Editing a minibinder against chorismate mutase

The starting design was a 70-residue helical minibinder that laid its first two helices against chorismate mutase.

Target sequence: MNTKVRGIRGAISVEENTKEAIWKATRQLLLAMVQANQVSTDDIASIFFAITKDLNQAFPARAARQLGWHHVPLLDVQEAAAPDLPRIIRVMMHVNTSKSQDEIVHVYLGEAIKLRPDLAESKQ

Starting binder: QSEEERLERMLEMFEEALEGVDEDEELAEEIFEQFIELFKKYTSEEVYEEFKKKAEEKYEEYMAEMAARR

The predicted pose of the binder on its target:
């Protein structure tokens, strides 16, 4: 039984630039990510939140505290300057898990589904 | 992992969230609805109904505690 560190990518669009909408969307994304990957909060090593600059009314990391994730290290960062889509929150979650890289499920919700690298068909 | 292990893990996470929101009942209701919608979307109807029943019990306990603090 060999535990490794894996990254889980997530992204979600936000309907409007308000703290309530930012936090609600972030909670939805985090819950979907942990559900899809069978992650317990104790195994989350860190979460990074990248936010587009048109979402400036709140820090998305607060949403993790609203879920009771008080011991999980969190960091909010500014999204890169040239995004194609407005009002996007991206998440990089690092977890301790026995899953292999190809067993990790990355989660894209709302308009962020357009950010999936392989939207068409499996290359396998 | 079995659906039962997933259900138990998410129930614990929901309970932790309720403890974390303290007296913010509006946020607690929002979080409750988000957990319900998560299971409705991503699990079988049987697992969703079991989660809903158990989560409603925890949510009613939370609401009773809030009323008692008044």
């Amino acid at each position: 039984m060999n535990t490794k560190v894996r990254g889980i990518r997530g992204a979600i669009s936000v309907e409007e630039n308000t703290k309530e909408a930012i936090w609600k969307a972030t909670r939805q994304l985090l819950l979907a990510m942990v559900q899809a990957n069978q992650v317990s909060t104790d195994d989350i090593a860190s979460i990074f939140f990248a936010i587009t600059k048109d979402l400036n009314q709140a820090f998305p990391a607060r949403a993790a505290r609203q879920l009771g994730w008080h011991h999980v290290p969190l960091l909010d960062v500014q999204e890169a300057a040239a995004p194609d889509l407005p009002r996007i929150i991206r998440v990089m979650m690092h977890v301790n898990t026995s899953k292999s890289q190809d067993e990790i499920v990355h989660v894209y919700l709302g308009e962020a589904i357009k950010l999936r690298p392989d939207l068409a068909e499996s290359k396998q | 992992q079995s659906e039962e292990e997933r259900l138990e893990r998410m129930l614990e996470m929901f309970e932790e969230a309720l403890e974390g929101v303290d007296e913010d009942e509006e946020l607690a209701e929002e979080i409750f609805e988000q957990f319900i919608e998560l299971f409705k979307k991503y699990t079988s109807e049987e697992v969703y109904e079991e989660f809903k029943k158990k989560a409603e019990e925890k949510y009613e306990e939370y609401m009773a505690e809030m009323a008692a603090r008044r």

The binder's first helix ran past the target's Gln35, the loop from Gln38 to Ser40, and Leu67. Its second followed the target helix bearing Lys24, Arg27 and Leu31. All structures and effects described here came from computation, not experiment.

1. The first candidate changed binder arginine 9 to threonine and isoleucine 31 to histidine. Arg9 had rested on the target's Gln38 and Ser40, and Ile31 on its Arg27. The variant was predicted to bind less strongly than the starting design. His31 added target Gln66 and Leu67, but Thr9 reached only Ser40, and binder Arg6 lost its hydrogen bond to target Gln35. Those losses may have outweighed the gains.

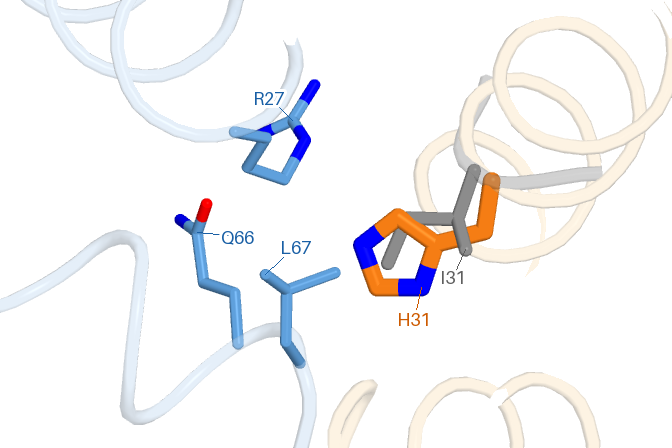
Isoleucine 31 to histidine, with the old side chain gray, the new one orange, and target Arg27, Gln66 and Leu67 blue. These views use one predicted model apiece and draw its polar contacts as dashes; the text counts only contacts that most of the models share.

2. Valine 21, which grazed target Gln66, went to isoleucine, and glutamine 34, hydrogen-bonded to target Arg27 and the Lys24 backbone, to arginine. The edits seemed to hurt predicted binding badly. No reliable pose emerged, though a positive charge beside Lys24 and Arg27 was a plausible cause.

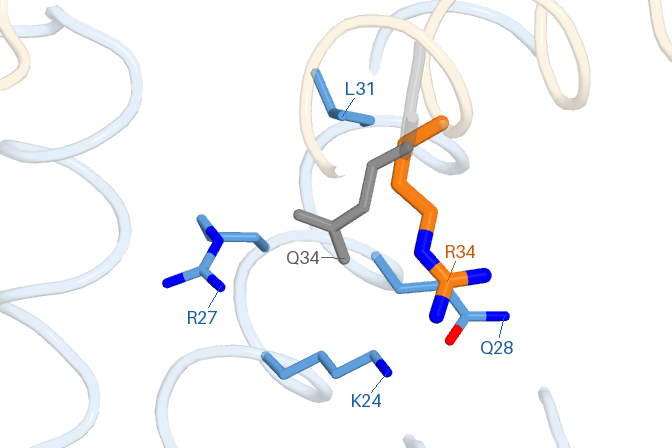
Glutamine 34 to arginine, beside target Lys24, Arg27, Gln28 and Leu31.

3. Leucine 27 became serine and glutamate 30 isoleucine. The leucine had lain against target Gln66, and the glutamate had formed a salt bridge with target Arg27. This candidate fell far short of the working design in the calculations. It could not be placed with confidence, perhaps for want of that charge pair.

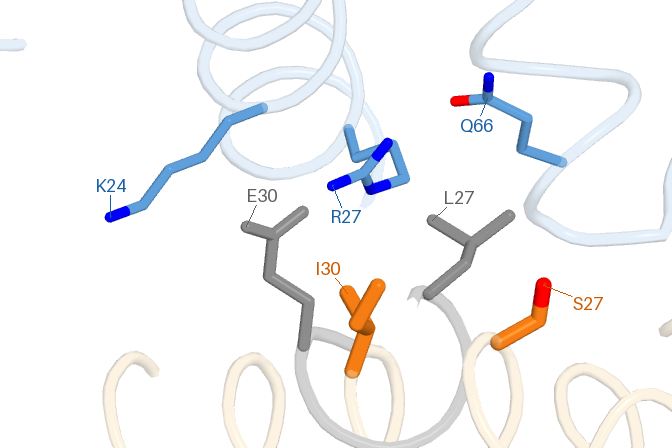
Glutamate 30 to isoleucine and leucine 27 to serine, with target Lys24, Arg27 and Gln66.

4. Methionine 13, nestled against target Val34 and Trp69, went to threonine, and the salt-bridging glutamate 30 to alanine. Binding was predicted to be much weaker. Again the pose was uncertain, and again the acid facing Arg27 was gone, although the shorter side chain at 13 could have contributed.

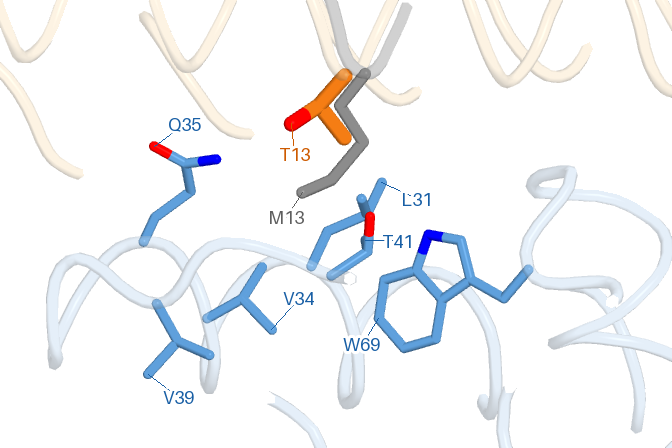
Methionine 13 to threonine, near target Val34, Thr41 and Trp69.

5. Glutamate 16 became arginine and alanine 17 isoleucine. Glu16 had skimmed target Thr41, Leu67 and Gly68, while Ala17 sat against Leu67. The pair appeared very damaging to modelled binding. Arg16 found a salt bridge with target Asp42 and Ile17 still met Leu67, but the binder's Arg6 let go of its hydrogen bond and Met13 left target Trp69. Extra bulk at 17 may have displaced the helix.

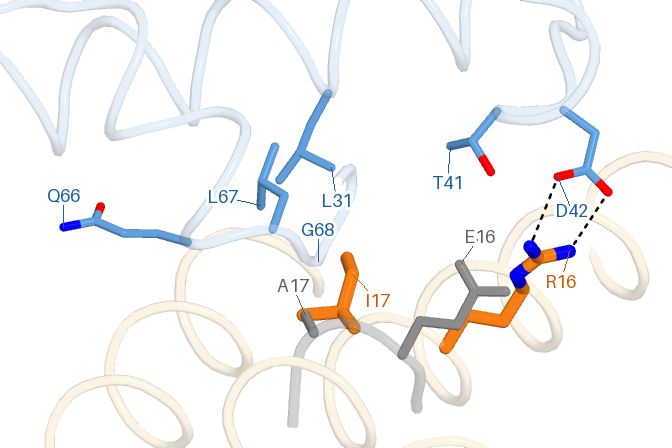
Alanine 17 to isoleucine and glutamate 16 to arginine, with target Asp42 and Leu67.

6. This candidate changed arginine 6 to asparagine, methionine 10 to threonine, methionine 13 to glutamine and leucine 38 to valine. Arg6 had bonded to target Gln35, Met10 had brushed Leu31, Met13 had met Val34 and Trp69, and Leu38 had covered Leu31, Ala32 and Gln35. The set outperformed the working design in predicted binding and replaced it. Asn6 and Thr10 both hydrogen-bonded to Gln35, and Gln13 bonded to the target's Val39 backbone while leaning on Thr41. Val38 kept the leucine's partners, and binder Tyr42 gained target Ala32 and Ala36. Smaller and more polar side chains probably fitted this surface better, but no edit was tested alone.

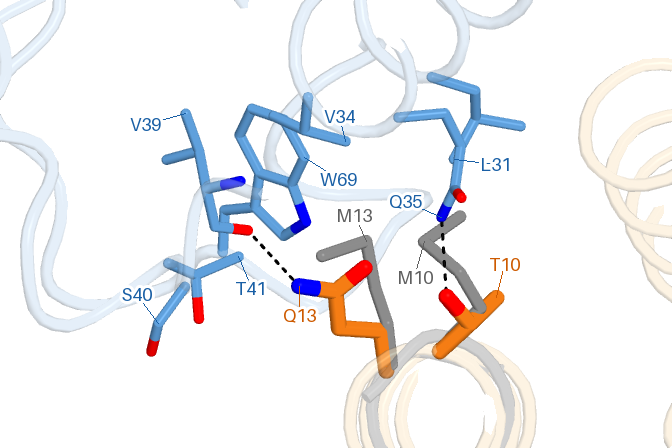
Methionine 13 to glutamine and methionine 10 to threonine, with target Gln35, Val39 and Thr41.

7. Asparagine 6 went to threonine, glutamine 13 to lysine, alanine 17 to leucine and glutamate 37 to phenylalanine. The old residues had contacted target Gln35, Val39, Leu67 and, faintly, Gln28, respectively. The variant was expected to bind far less strongly. Thr6 had no stable partner, Lys13 lacked the backbone hydrogen bond, and binder Thr10 lost its bond to Gln35, suggesting that the first helix had lost its polar anchors.

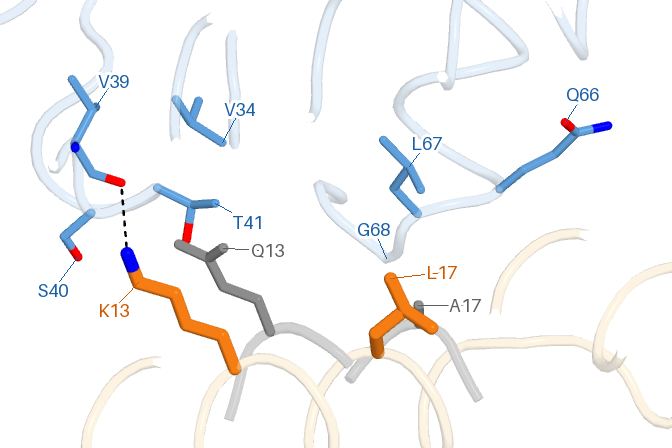
Glutamine 13 to lysine and alanine 17 to leucine, near target Val39, Ser40 and Leu67.

8. Glutamine 13 became histidine, glutamine 34 valine, phenylalanine 35 isoleucine and phenylalanine 39 leucine. The glutamines had supplied hydrogen bonds to the target's backbone, and the rings had lain on its Leu31 and Gln35. Predicted binding suffered heavily. The binder shifted, with His13 bonding to the target's Gln38 backbone and Ile35 moving onto Gln35, while Leu39 came away. Valine could not make Gln34's hydrogen bonds, which may have helped unseat the pose.

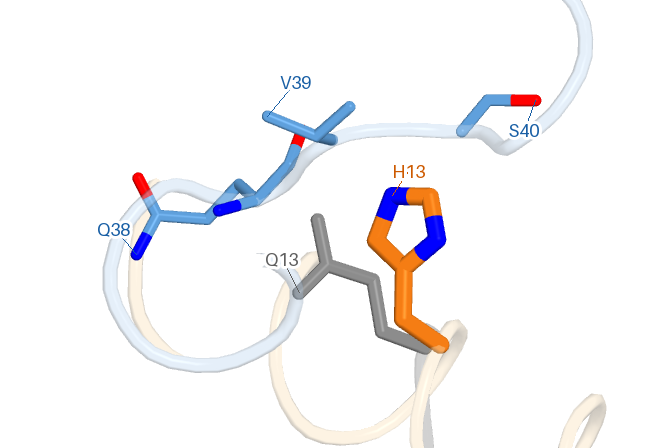
Glutamine 13 to histidine beside target Gln38, Val39 and Ser40, with the old binder superposed on the new pose.

9. Asparagine 6 and glutamate 30 each went to tyrosine, phenylalanine 35 to isoleucine and tyrosine 42 to phenylalanine. Asn6 and Tyr42 had engaged target Gln35, Glu30 its Arg27, and Phe35 its Leu31. The candidate ranked far below the working design computationally. No dependable pose was found, as with the earlier replacements of Glu30, so little could be inferred about the other edits.

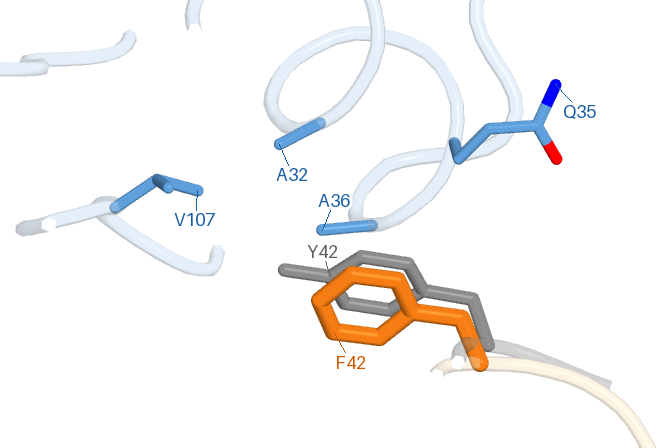
Tyrosine 42 to phenylalanine near target Ala32, Gln35 and Ala36, with the variant superposed on the earlier pose.

10. Glycine 20, just reaching target His70, became alanine, and threonine 43, a loop residue with no lasting target contact, became asparagine. The variant was predicted to bind more strongly and became the working design. Asn43 added a hydrogen bond to target Gln35, Ala20 lightly touched the stretch from Arg65 to His70, and binder Glu30 gained a salt bridge to target Lys24. The new bonds may have helped, as may alanine's tendency to steady a helix.

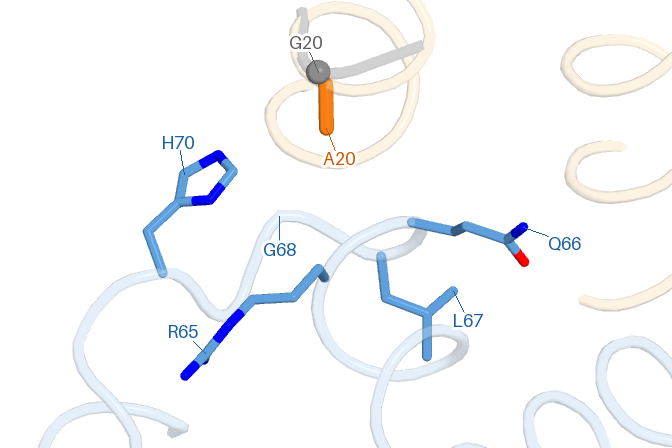
Glycine 20 to alanine, facing target Arg65, Gln66, Leu67, Gly68 and His70.

11. Alanine 17, against target Leu67, went to valine, and glutamate 30, now paired with both target Lys24 and Arg27, to tyrosine. The edits seemed to cost a great deal of predicted affinity. The pose was unresolved, but crowding at 17 and loss of the acid were both plausible reasons.

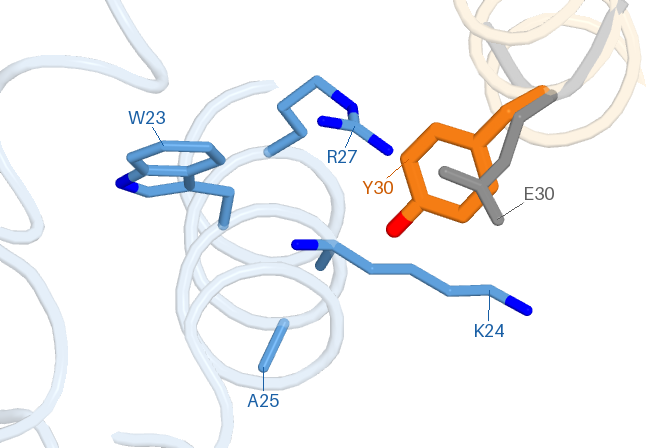
Glutamate 30 to tyrosine near target Lys24 and Arg27, with the variant superposed on the earlier pose.

12. Threonine 10, bonded to target Gln35, became serine, and glutamine 34, bonded to target Lys24, Arg27 and Gln28, became histidine. The candidate greatly underperformed the working design in the model. Ser10 kept its bond, whereas His34 merely leaned on Lys24 and Arg27, and binder Glu30 lost Lys24. The missing polar contacts around 34 seemed the likelier cause.

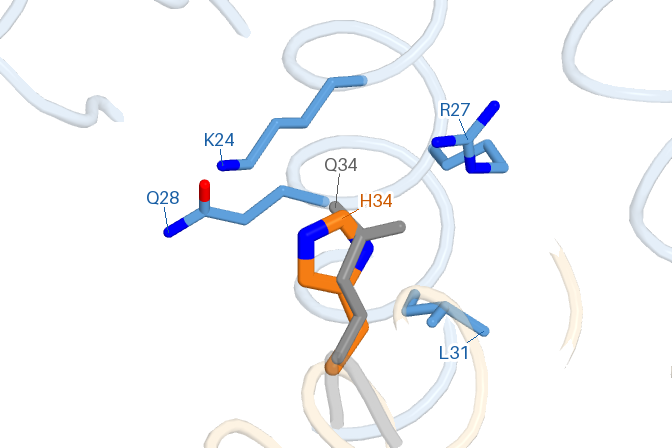
Glutamine 34 to histidine, with target Lys24, Arg27, Gln28 and Leu31.

13. Arginine 9 went to methionine, glutamate 12 to arginine, glutamine 34 to glutamate and lysine 58 to alanine. Arg9 had rested on the target's Gln38 loop and Gln34 had held its hydrogen bonds, while the other two made no regular contact. Predicted binding was about as strong as before, and the working design was kept. Met9 covered target Gln38, Val39 and Ser40, suggesting that reach mattered more than charge there. Glu34 formed salt bridges with target Lys24 and Arg27, but binder Glu30 gave up Lys24, perhaps an even trade.

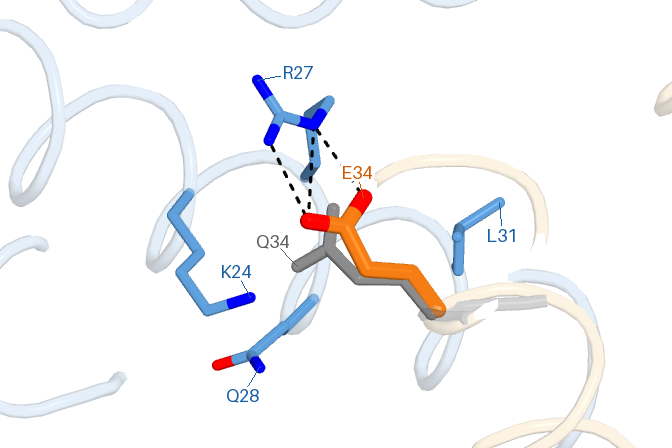
Glutamine 34 to glutamate, with target Lys24, Arg27, Gln28 and Leu31.

14. Arginine 9 became alanine, isoleucine 31 phenylalanine, phenylalanine 35 leucine and glutamate 37 aspartate. In order, they had touched the target's Gln38 and Ser40, Arg27 and Gln66, Leu31 and, marginally, Gln28. The set appeared to weaken computed binding sharply. Phe31 moved to target Leu31 and Leu67, Leu35 scarcely reached Leu31, and Ala9 and Asp37 lost touch. Binder Gln13 also lost its backbone bond, so both helices probably fitted less well.

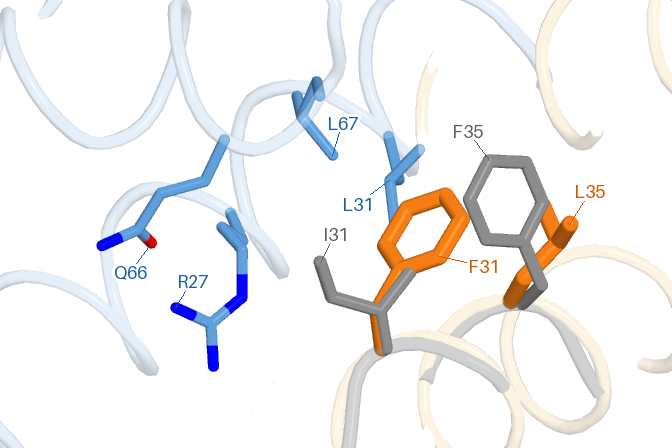
Isoleucine 31 to phenylalanine and phenylalanine 35 to leucine, with target Arg27, Leu31, Gln66 and Leu67.

15. Arginine 9 went to aspartate, alanine 17 to phenylalanine, phenylalanine 39 to leucine and lysine 41 to leucine. Their target partners had been the Gln38 loop, Leu67, Gln35 and, slightly, Leu109. The candidate finished far behind the working design in predicted binding. Phe17 and Leu39 kept their partners, Asp9 only grazed Ser40, and Leu41 lost contact. These modest changes did not explain so large a drop.

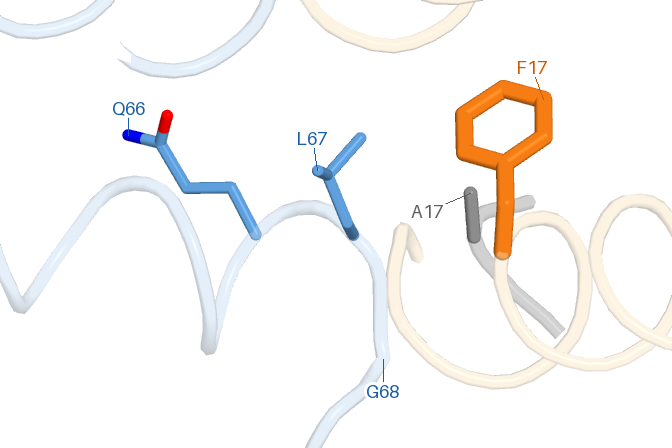
Alanine 17 to phenylalanine, beside target Gln66, Leu67 and Gly68.

16. Arginine 9 became threonine, threonine 10 methionine, leucine 27 tyrosine and glutamine 34 alanine. They had engaged the target's Gln38 loop, Gln35, Gln66 and the patch around Arg27, respectively. Much weaker binding was predicted. Tyr27 turned to target Glu20 and Trp23, and binder Asp24 picked up target Arg62 and Gln66. That apparently could not offset Thr9 leaving the loop and the hydrogen bonds lost at binder positions 6, 10 and 34.

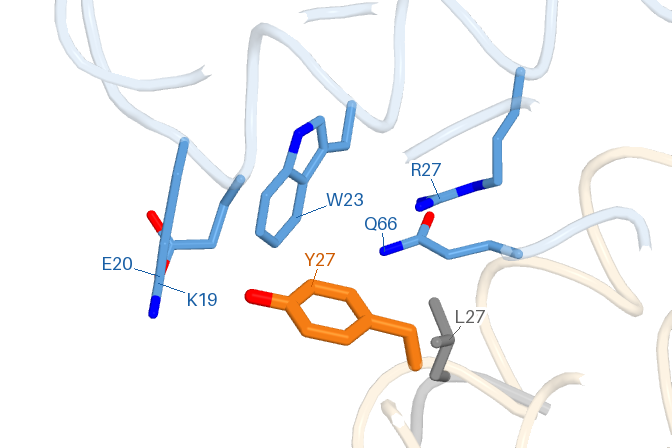
Leucine 27 to tyrosine, with target Glu20, Trp23, Arg27 and Gln66.

17. Glutamate 16 went to proline, alanine 17 to aspartate, alanine 20 to valine and isoleucine 31 to phenylalanine. The first three had lain near target Leu67, and Ile31 on Arg27 and Gln66. The edits seemed very harmful to predicted binding. Asp17 met target His70 and made a backbone hydrogen bond with Gln66, Phe31 moved to Leu67, and binder Leu27 lost Gln66. Proline and aspartate, both poor helix formers, may have distorted the first helix.

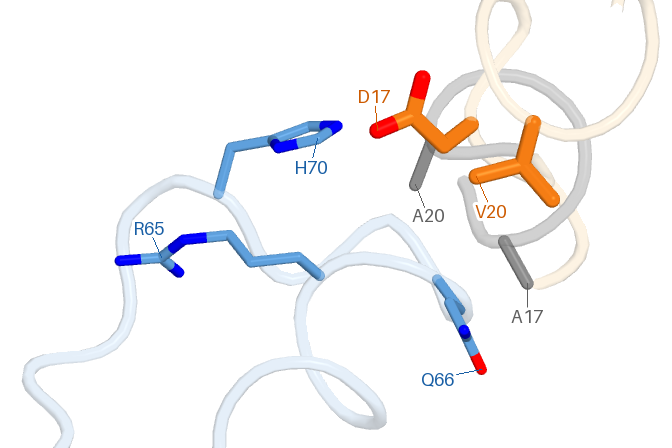
Alanine 17 to aspartate and alanine 20 to valine near target Arg65, Gln66 and His70, with the old binder superposed on the new pose.

The best design was candidate 10, which also carried the edits of candidate 6. It had a confidently modelled interface and was predicted to bind far better than the start.

Final binder: QSEEENLERTLEQFEEALEAVDEDEELAEEIFEQFIEVFKKYNSEEVYEEFKKKAEEKYEEYMAEMAARR

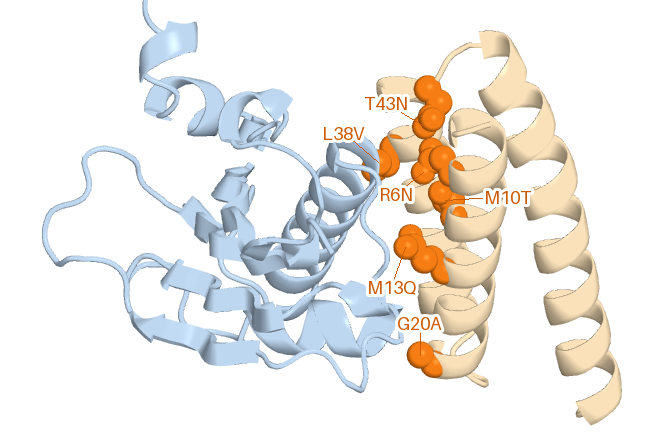
The final complex, with the target pale blue, the binder pale orange and the side chains changed from the start as orange spheres.

The predictions favored a binder that surrounded target Gln35 with short hydrogen-bonding side chains (Asn6, Thr10, Asn43) and reached the Val39 backbone with Gln13. They favored Glu30 and a glutamine or glutamate at 34 opposite the target's basic Lys24 and Arg27. Between these polar anchors, binder Phe35, Val38, Phe39 and Tyr42 covered the target helix from Leu31 to Ala36, while Leu27 and Ile31 met target Gln66. Binder position 9 suited a long side chain, arginine or methionine, and positions 17 and 20 suited alanine.

The predictions argued against removing the acid at binder position 30, putting a basic or nonpolar residue at 34, enlarging 17, shortening 9, placing a ring at 31 or removing the one at 35. Because every candidate combined edits, these preferences remained inferences from recurring patterns.